# Minibinder replacements against a putative pre-16S rRNA nuclease

The target was the putative pre-16S rRNA nuclease from Candidatus Falkowbacteria.

Target sequence: MNILGLDWGKAKIGIALGSDETKIASPILILENNGEWLDRLKRIIVSEMIGIVVIGKPVSLKGDESMSHEFEYFVRQVKKLGKKIVFEDERLSTKLAQGLMRDFKKTKRAQDDDVAATVILQSYLDKL

Starting binder: QLRPLTRRDELVYALILRRMKQLLRRAGASPRSRALFRRFEAKLFEVFFRGAPGAPADPDDPFADFSPDDRFRIRSGLAVLRRFDRALREIRRQ

All structures and binding effects here were computed rather than measured, and may be mistaken.

## 1. R7W/L11Y/F66W

R7W/L11Y/F66W had much lower predicted affinity than the starting binder. In helix 1, L11 had nestled among target M101, V115, T118 and V119; tyrosine lost both valines and reached L100 and F104. W7 added packing and loop residue W66 a backbone hydrogen bond, but binder L15 and L81 lost contacts. The bulkier rings may have unsettled the fit.

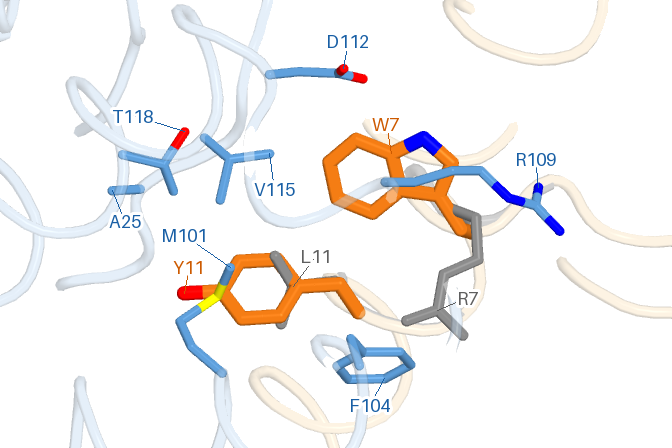
R7W and L11Y near target M101, F104, R109 and V115, with the old binder overlaid on the new pose (old side chains gray, new orange, target residues blue). Dashes in these pictures mark polar contacts in a single prediction; only those that persist from model to model count as bonds in the text.

## 2. L15H/R18N/R19T

The calculation strongly disfavored L15H/R18N/R19T and gave it no reliable pose. In helix 1, L15 had lain against target L100 and Q122, R18 had formed a salt bridge with target D126, and R19 had rested on target K23 and I24. The polar, uncharged replacements probably gave up both packing and charge pairing.

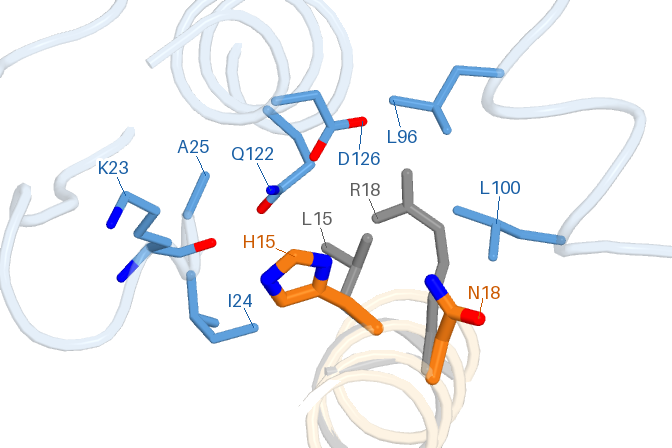
L15H and R18N overlaid on the earlier pose, near target L100, Q122 and D126.

## 3. R8K/V12I/R82I

R8K/V12I/R82I was far less likely to bind, by the model, and its placement was uncertain. Binder R8 had paired with target D114, V12 had touched target S26 and P27, and R82 in helix 3 had met target T22. Lysine kept the charge but lacked arginine's broad hydrogen-bonding group, one possible cause among several.

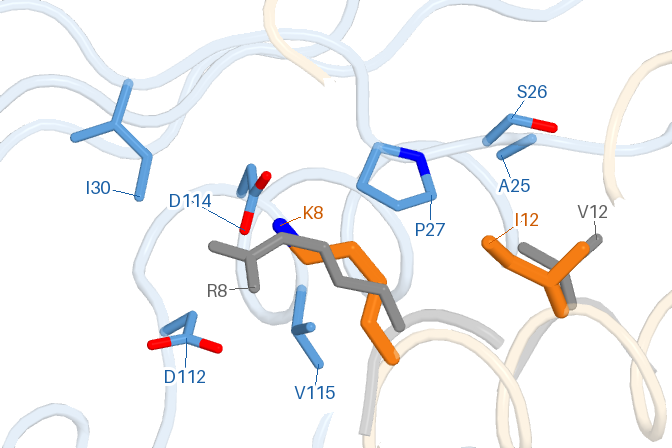
R8K and V12I overlaid on the earlier pose, near target S26, P27 and D114.

## 4. L15Y/D65Y/F66M

Predicted affinity was much lower for L15Y/D65Y/F66M, with no dependable pose. In the binder's loop, D65 had paired with target R40, and F66 had covered target P27 and I28. Both were altered, while tyrosine at 15 may have fitted poorly beside target L100.

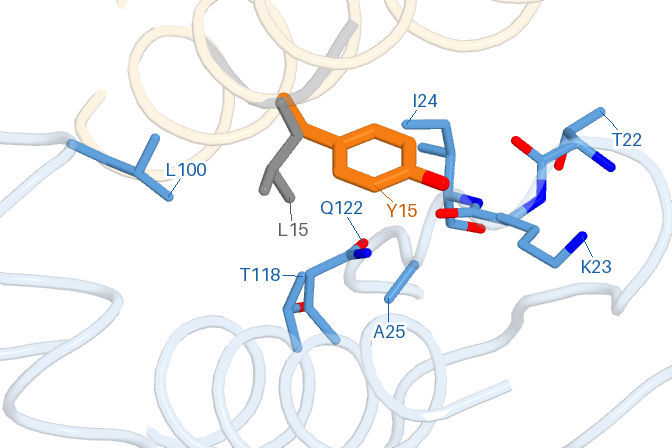
L15Y overlaid on the earlier pose, near target L100 and Q122.

## 5. A14K/I74H/L78F

A14K/I74H/L78F was computed to be highly unfavorable and could not be placed reliably. Binder A14 had sat against target L100; in helix 3, I74 had grazed target S26 and P27, and L78 had contacted target I24. Added charge, polarity or bulk could have spoiled these largely nonpolar contacts.

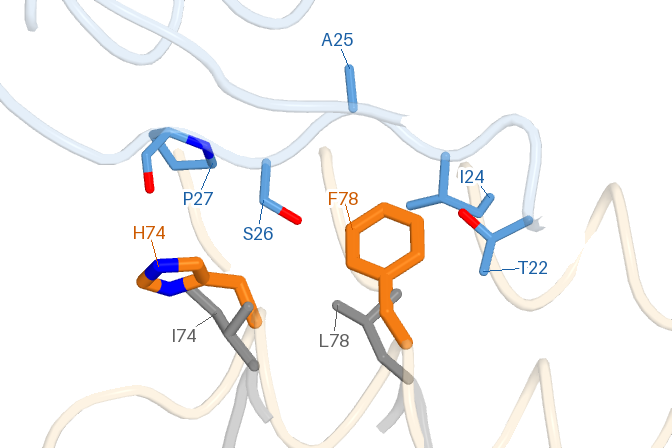
L78F and I74H overlaid on the earlier pose, near target I24, S26 and P27.

## 6. R7K/E10D/L15F

By the model, R7K/E10D/L15F was much less likely to bind. No convincing complex emerged. Binder R7 had been peripheral, while E10 had leaned on target M101, which aspartate might not reach. Phenylalanine kept position 15 hydrophobic, so shape may have mattered there too.

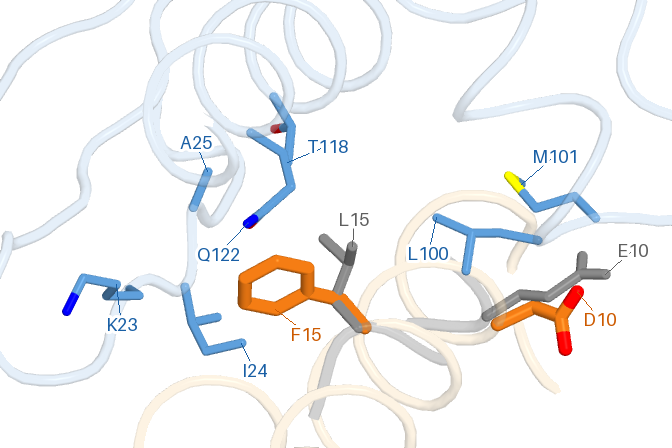
L15F and E10D overlaid on the earlier pose, near target L100, M101 and Q122.

## 7. R8Q/L11S/L81I

R8Q/L11S/L81I was heavily disfavored by the calculation, its pose unresolved. Glutamine could not supply R8's salt bridge to target D114, and serine was probably too small and polar for L11's patch around target M101 and V119. L81I also reshaped a helix 3 contact with target I24.

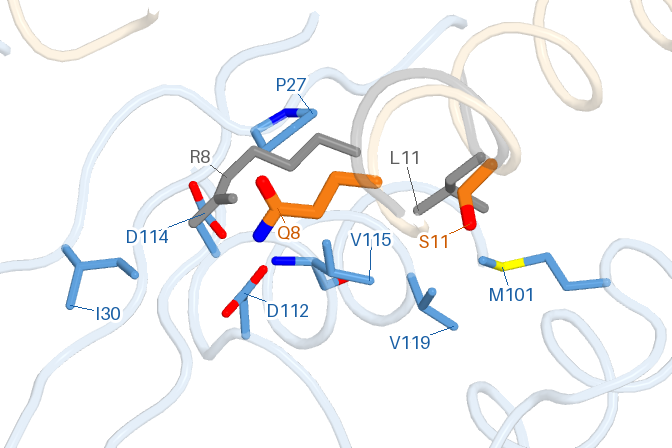
R8Q and L11S overlaid on the earlier pose, near target M101, D114 and V119.

## 8. L15Q/D65L/I74Q

With L15Q/D65L/I74Q, predicted affinity was far lower and the pose doubtful. The glutamines brought polar groups to binder sites beside target L100 and P27, plausibly at a cost in hydrophobic packing. D65L removed the charge that had paired with target R40.

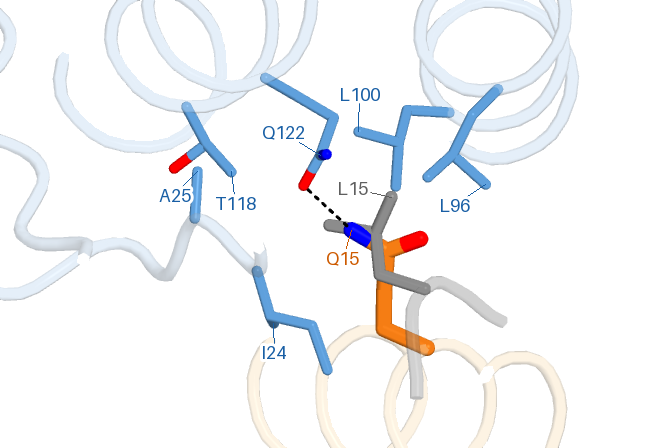
L15Q near target L100, T118 and Q122.

## 9. R8Y/V12I/R82E

The mutant R8Y/V12I/R82E was computed to be very unfavorable, without a trustworthy pose. Tyrosine removed the charge facing target D114, and glutamate reversed the charge beside target T22, perhaps clashing with neighboring E21. V12I, beside target P27, again could not be judged separately.

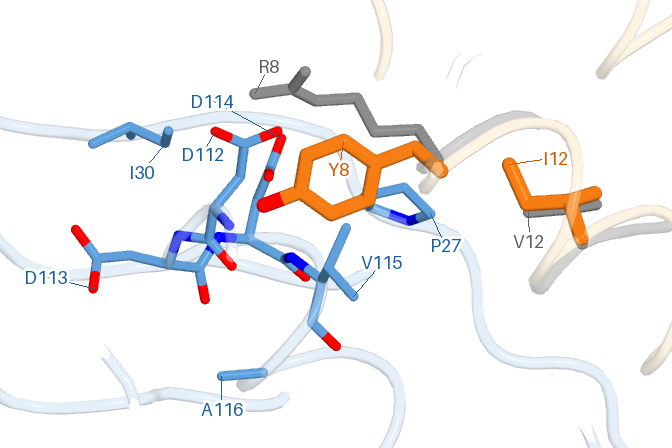
R8Y and V12I overlaid on the earlier pose, near target P27, D112 and D114.

## 10. A64Q/D65S

A64Q/D65S had higher predicted affinity and became the best design so far. Loop position 64 made no lasting target contact before or after. S65 gave up the salt bridge to target R40 and only brushed target I28, L29 and I30, while binder F63 gained target I44. The bridge was evidently dispensable here; the loop may have settled better, though the contacts did not clearly explain the gain.

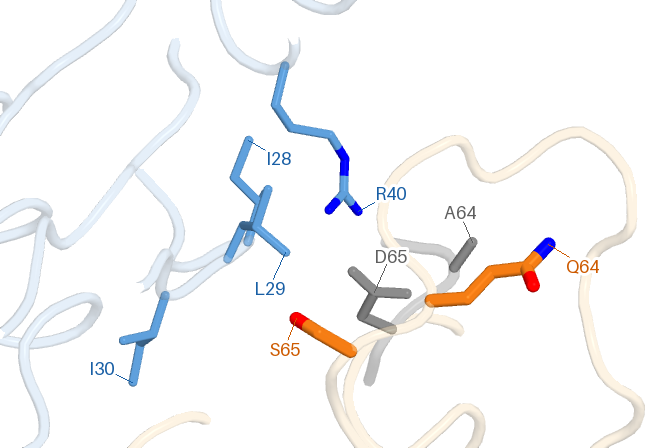
D65S and A64Q near target I28, L29, I30 and R40.

## 11. R8W/L11E/F63Y

R8W/L11E/F63Y was far less likely to bind than the best design so far, by the model, and lacked a credible pose. Binder R8 had by now paired with target D112 as well as D114, which tryptophan could not do. Glutamate put charge into L11's hydrophobic patch, probably at a high cost. F63Y added a hydroxyl to a ring lying against target I28, I44 and E48.

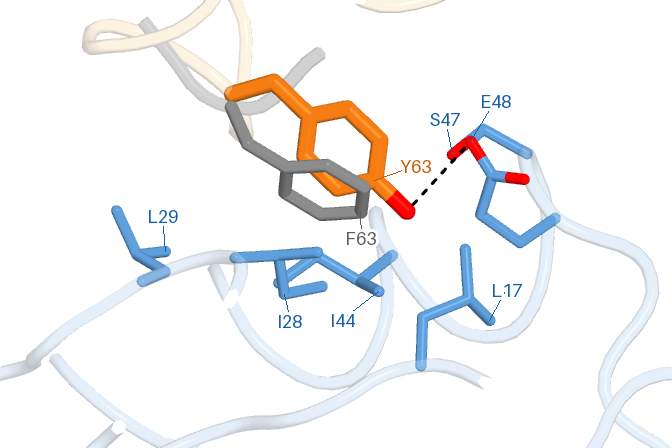
F63Y near target I28, I44 and E48.

## 12. R18K/P62Y/L81T

The calculation strongly disfavored R18K/P62Y/L81T, leaving its position unclear. Lysine may have paired less well with target D126, and threonine offered less nonpolar surface to target I24. Binder P62 had only skimmed target R40 and S47, but its ring may have shaped the loop.

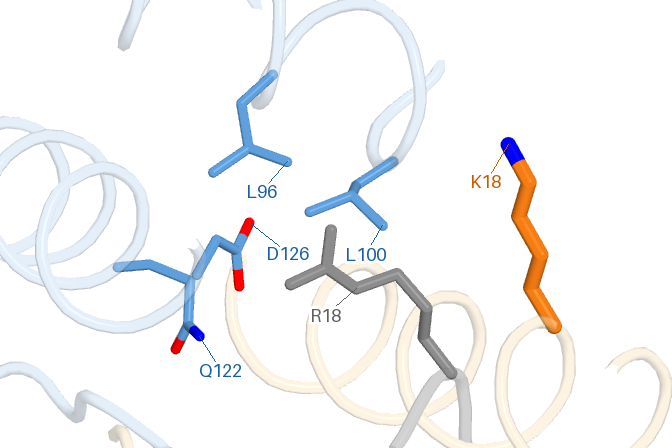
R18K overlaid on the earlier pose, near target Q122 and D126.

## 13. S33A/L78I/D85M

Predicted affinity was higher for S33A/L78I/D85M, which became the best design so far. Position 33, in helix 2, stayed clear of the target. In helix 3, I78 touched target I24 more lightly than leucine had, while M85 reached target T22, which aspartate had not. Binder R19 gained a hydrogen bond to the target T22 backbone, I74 packed against target P27, and R82 paired with target E21. Trading an acid for methionine near E21 may have helped the helix settle.

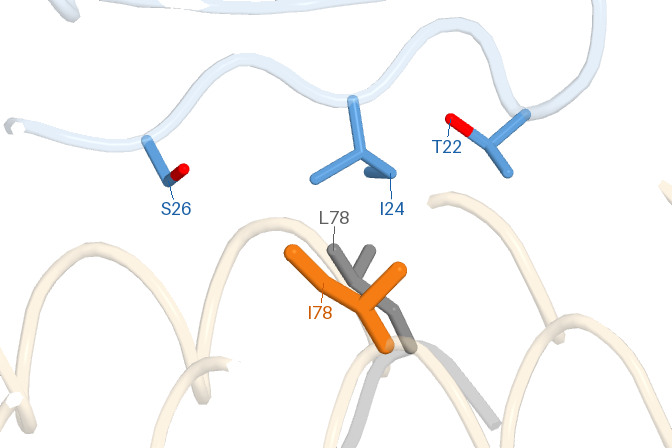
L78I near target T22, I24 and S26.

## 14. R50L/R71A

R50L/R71A left predicted affinity essentially unchanged and was not kept. Position 50, in helix 2, had no stable target contact either way, and A71 lost only arginine's glancing touch on target I28. Neither arginine appeared to carry the interface.

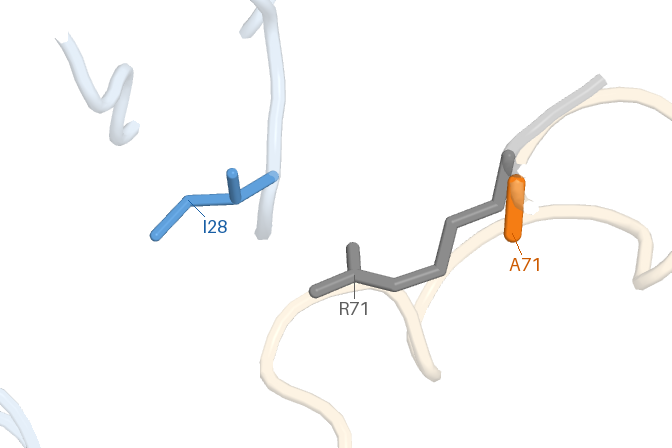
R71A near target I28.

## 15. R7N/R19D/F66Y

R7N/R19D/F66Y was computed to be much less favorable than the best design so far. N7 stayed peripheral, and Y66 kept its packing while adding a hydrogen bond to the target P27 backbone. D19 still touched target I24 but lost arginine's packing against target K23 and its bond to the T22 backbone. Arginine's reach may have outweighed its repulsion from K23.

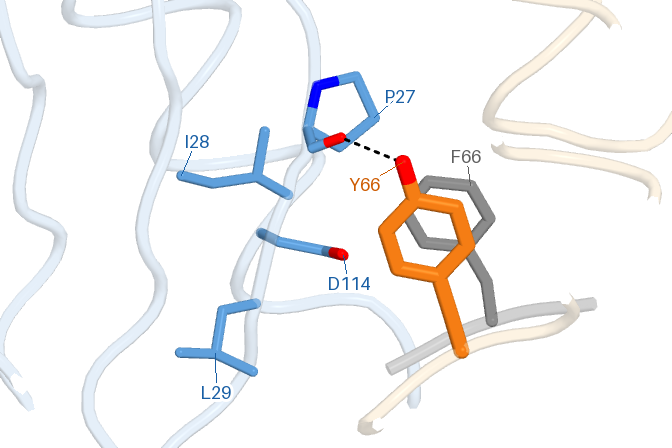
F66Y near target P27 and I28.

## 16. L15K/R71Q

By the model, L15K/R71Q was far less likely to bind, and no firm pose was found. Since R71 had seemed dispensable in mutant 14, the likelier cause was lysine's charge in place of leucine against target L100.

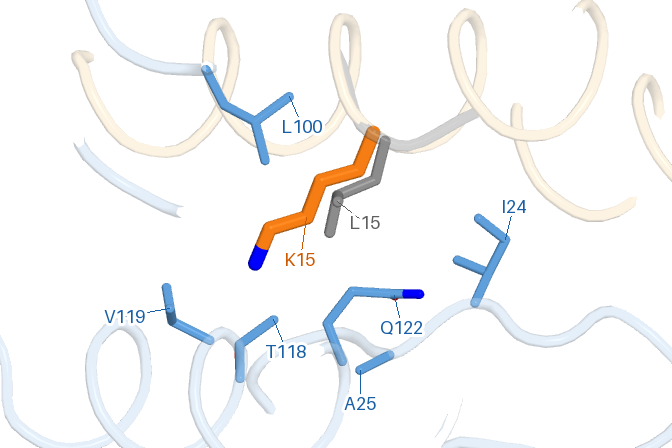
L15K overlaid on the earlier pose, near target L100 and Q122.

## 17. A52V/F63Y/F66L

The calculation favored A52V/F63Y/F66L, making it the best design so far. Loop position 52 remained out of contact. Y63 kept target I28 but traded I44 and E48 for packing and a hydrogen bond with target S26. The smaller L66 held target I28 and released P27. Binder P62 gained target L17 and E48, while S65 lost contacts. Leucine may have made room for the tyrosine, and mutant 11's result now seemed more attributable to R8W/L11E.

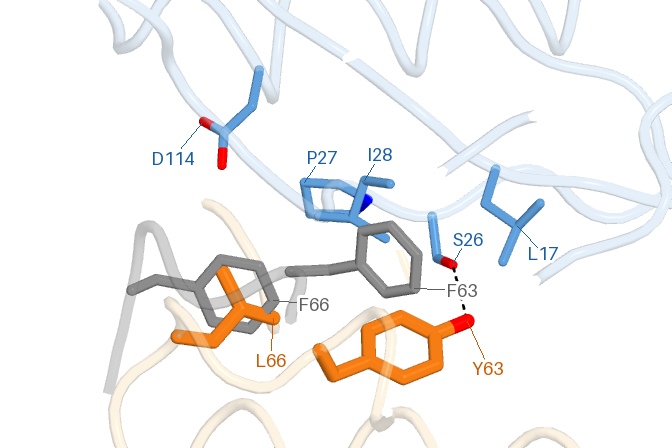
F63Y and F66L near target S26, P27 and I28, with the old binder overlaid on the new pose.

## 18. R8H/A14W/P62Q

R8H/A14W/P62Q had lower predicted affinity and was dropped. H8 hydrogen-bonded to target D114 but lost arginine's salt bridges, although binder R7 picked up target D112. W14 touched target L100, as alanine had. Q62 exchanged packing on target L17 and E48 for hydrogen bonds to R40 and S47, and binder Y63 switched its bond from target S26 to E48. The new polar contacts apparently did not make up for the losses.

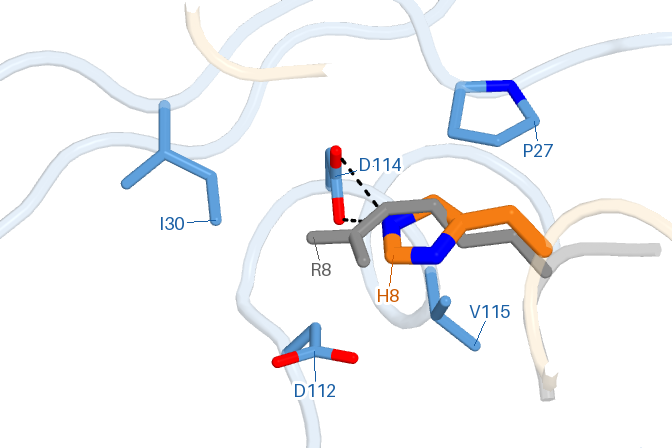
R8H near target P27, D112 and D114.

## The final design and what the target wants

Mutant 17 was the best overall, with much higher predicted affinity than the start and a confidently modelled interface. It carried S33A/A52V/F63Y/A64Q/D65S/F66L/L78I/D85M.

Final binder: QLRPLTRRDELVYALILRRMKQLLRRAGASPRARALFRRFEAKLFEVFFRGVPGAPADPDDPYQSLSPDDRFRIRSGIAVLRRFMRALREIRRQ

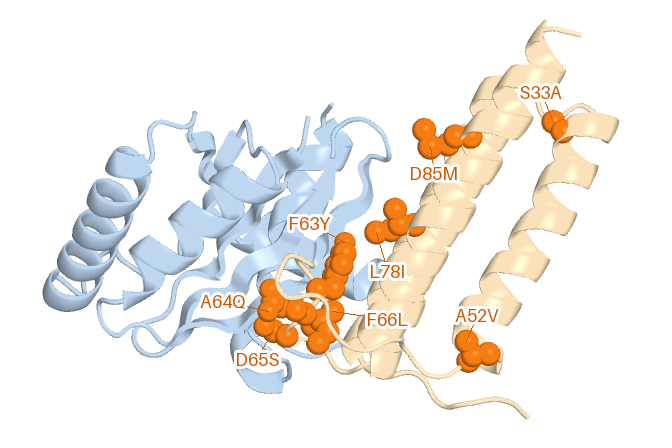
The final complex, target pale blue and binder pale orange, with side chains changed from the start as orange spheres.

The predictions favored keeping the contact face of binder helix 1: leucines at 11 and 15 for the target's helical patch around L100, M101 and V119, arginine at 8 for target D112 and D114, at 18 for D126, and at 19 for the T22 backbone. Mutants that put charged, polar or aromatic residues at 11 or 15, or replaced these arginines, were all disfavored, though no replacement was tested alone.

The predicted gains came from outside that helix. In the loop, the calculation favored keeping P62, with Y63 bonding to target S26, L66 on target I28, and serine at 65. In helix 3, it favored aliphatic residues at 74, 78, 81 and 85 along target T22, I24 and P27, with R82 facing target E21. Extra hydrogen bonds did not rescue mutants that lost established packing or salt bridges.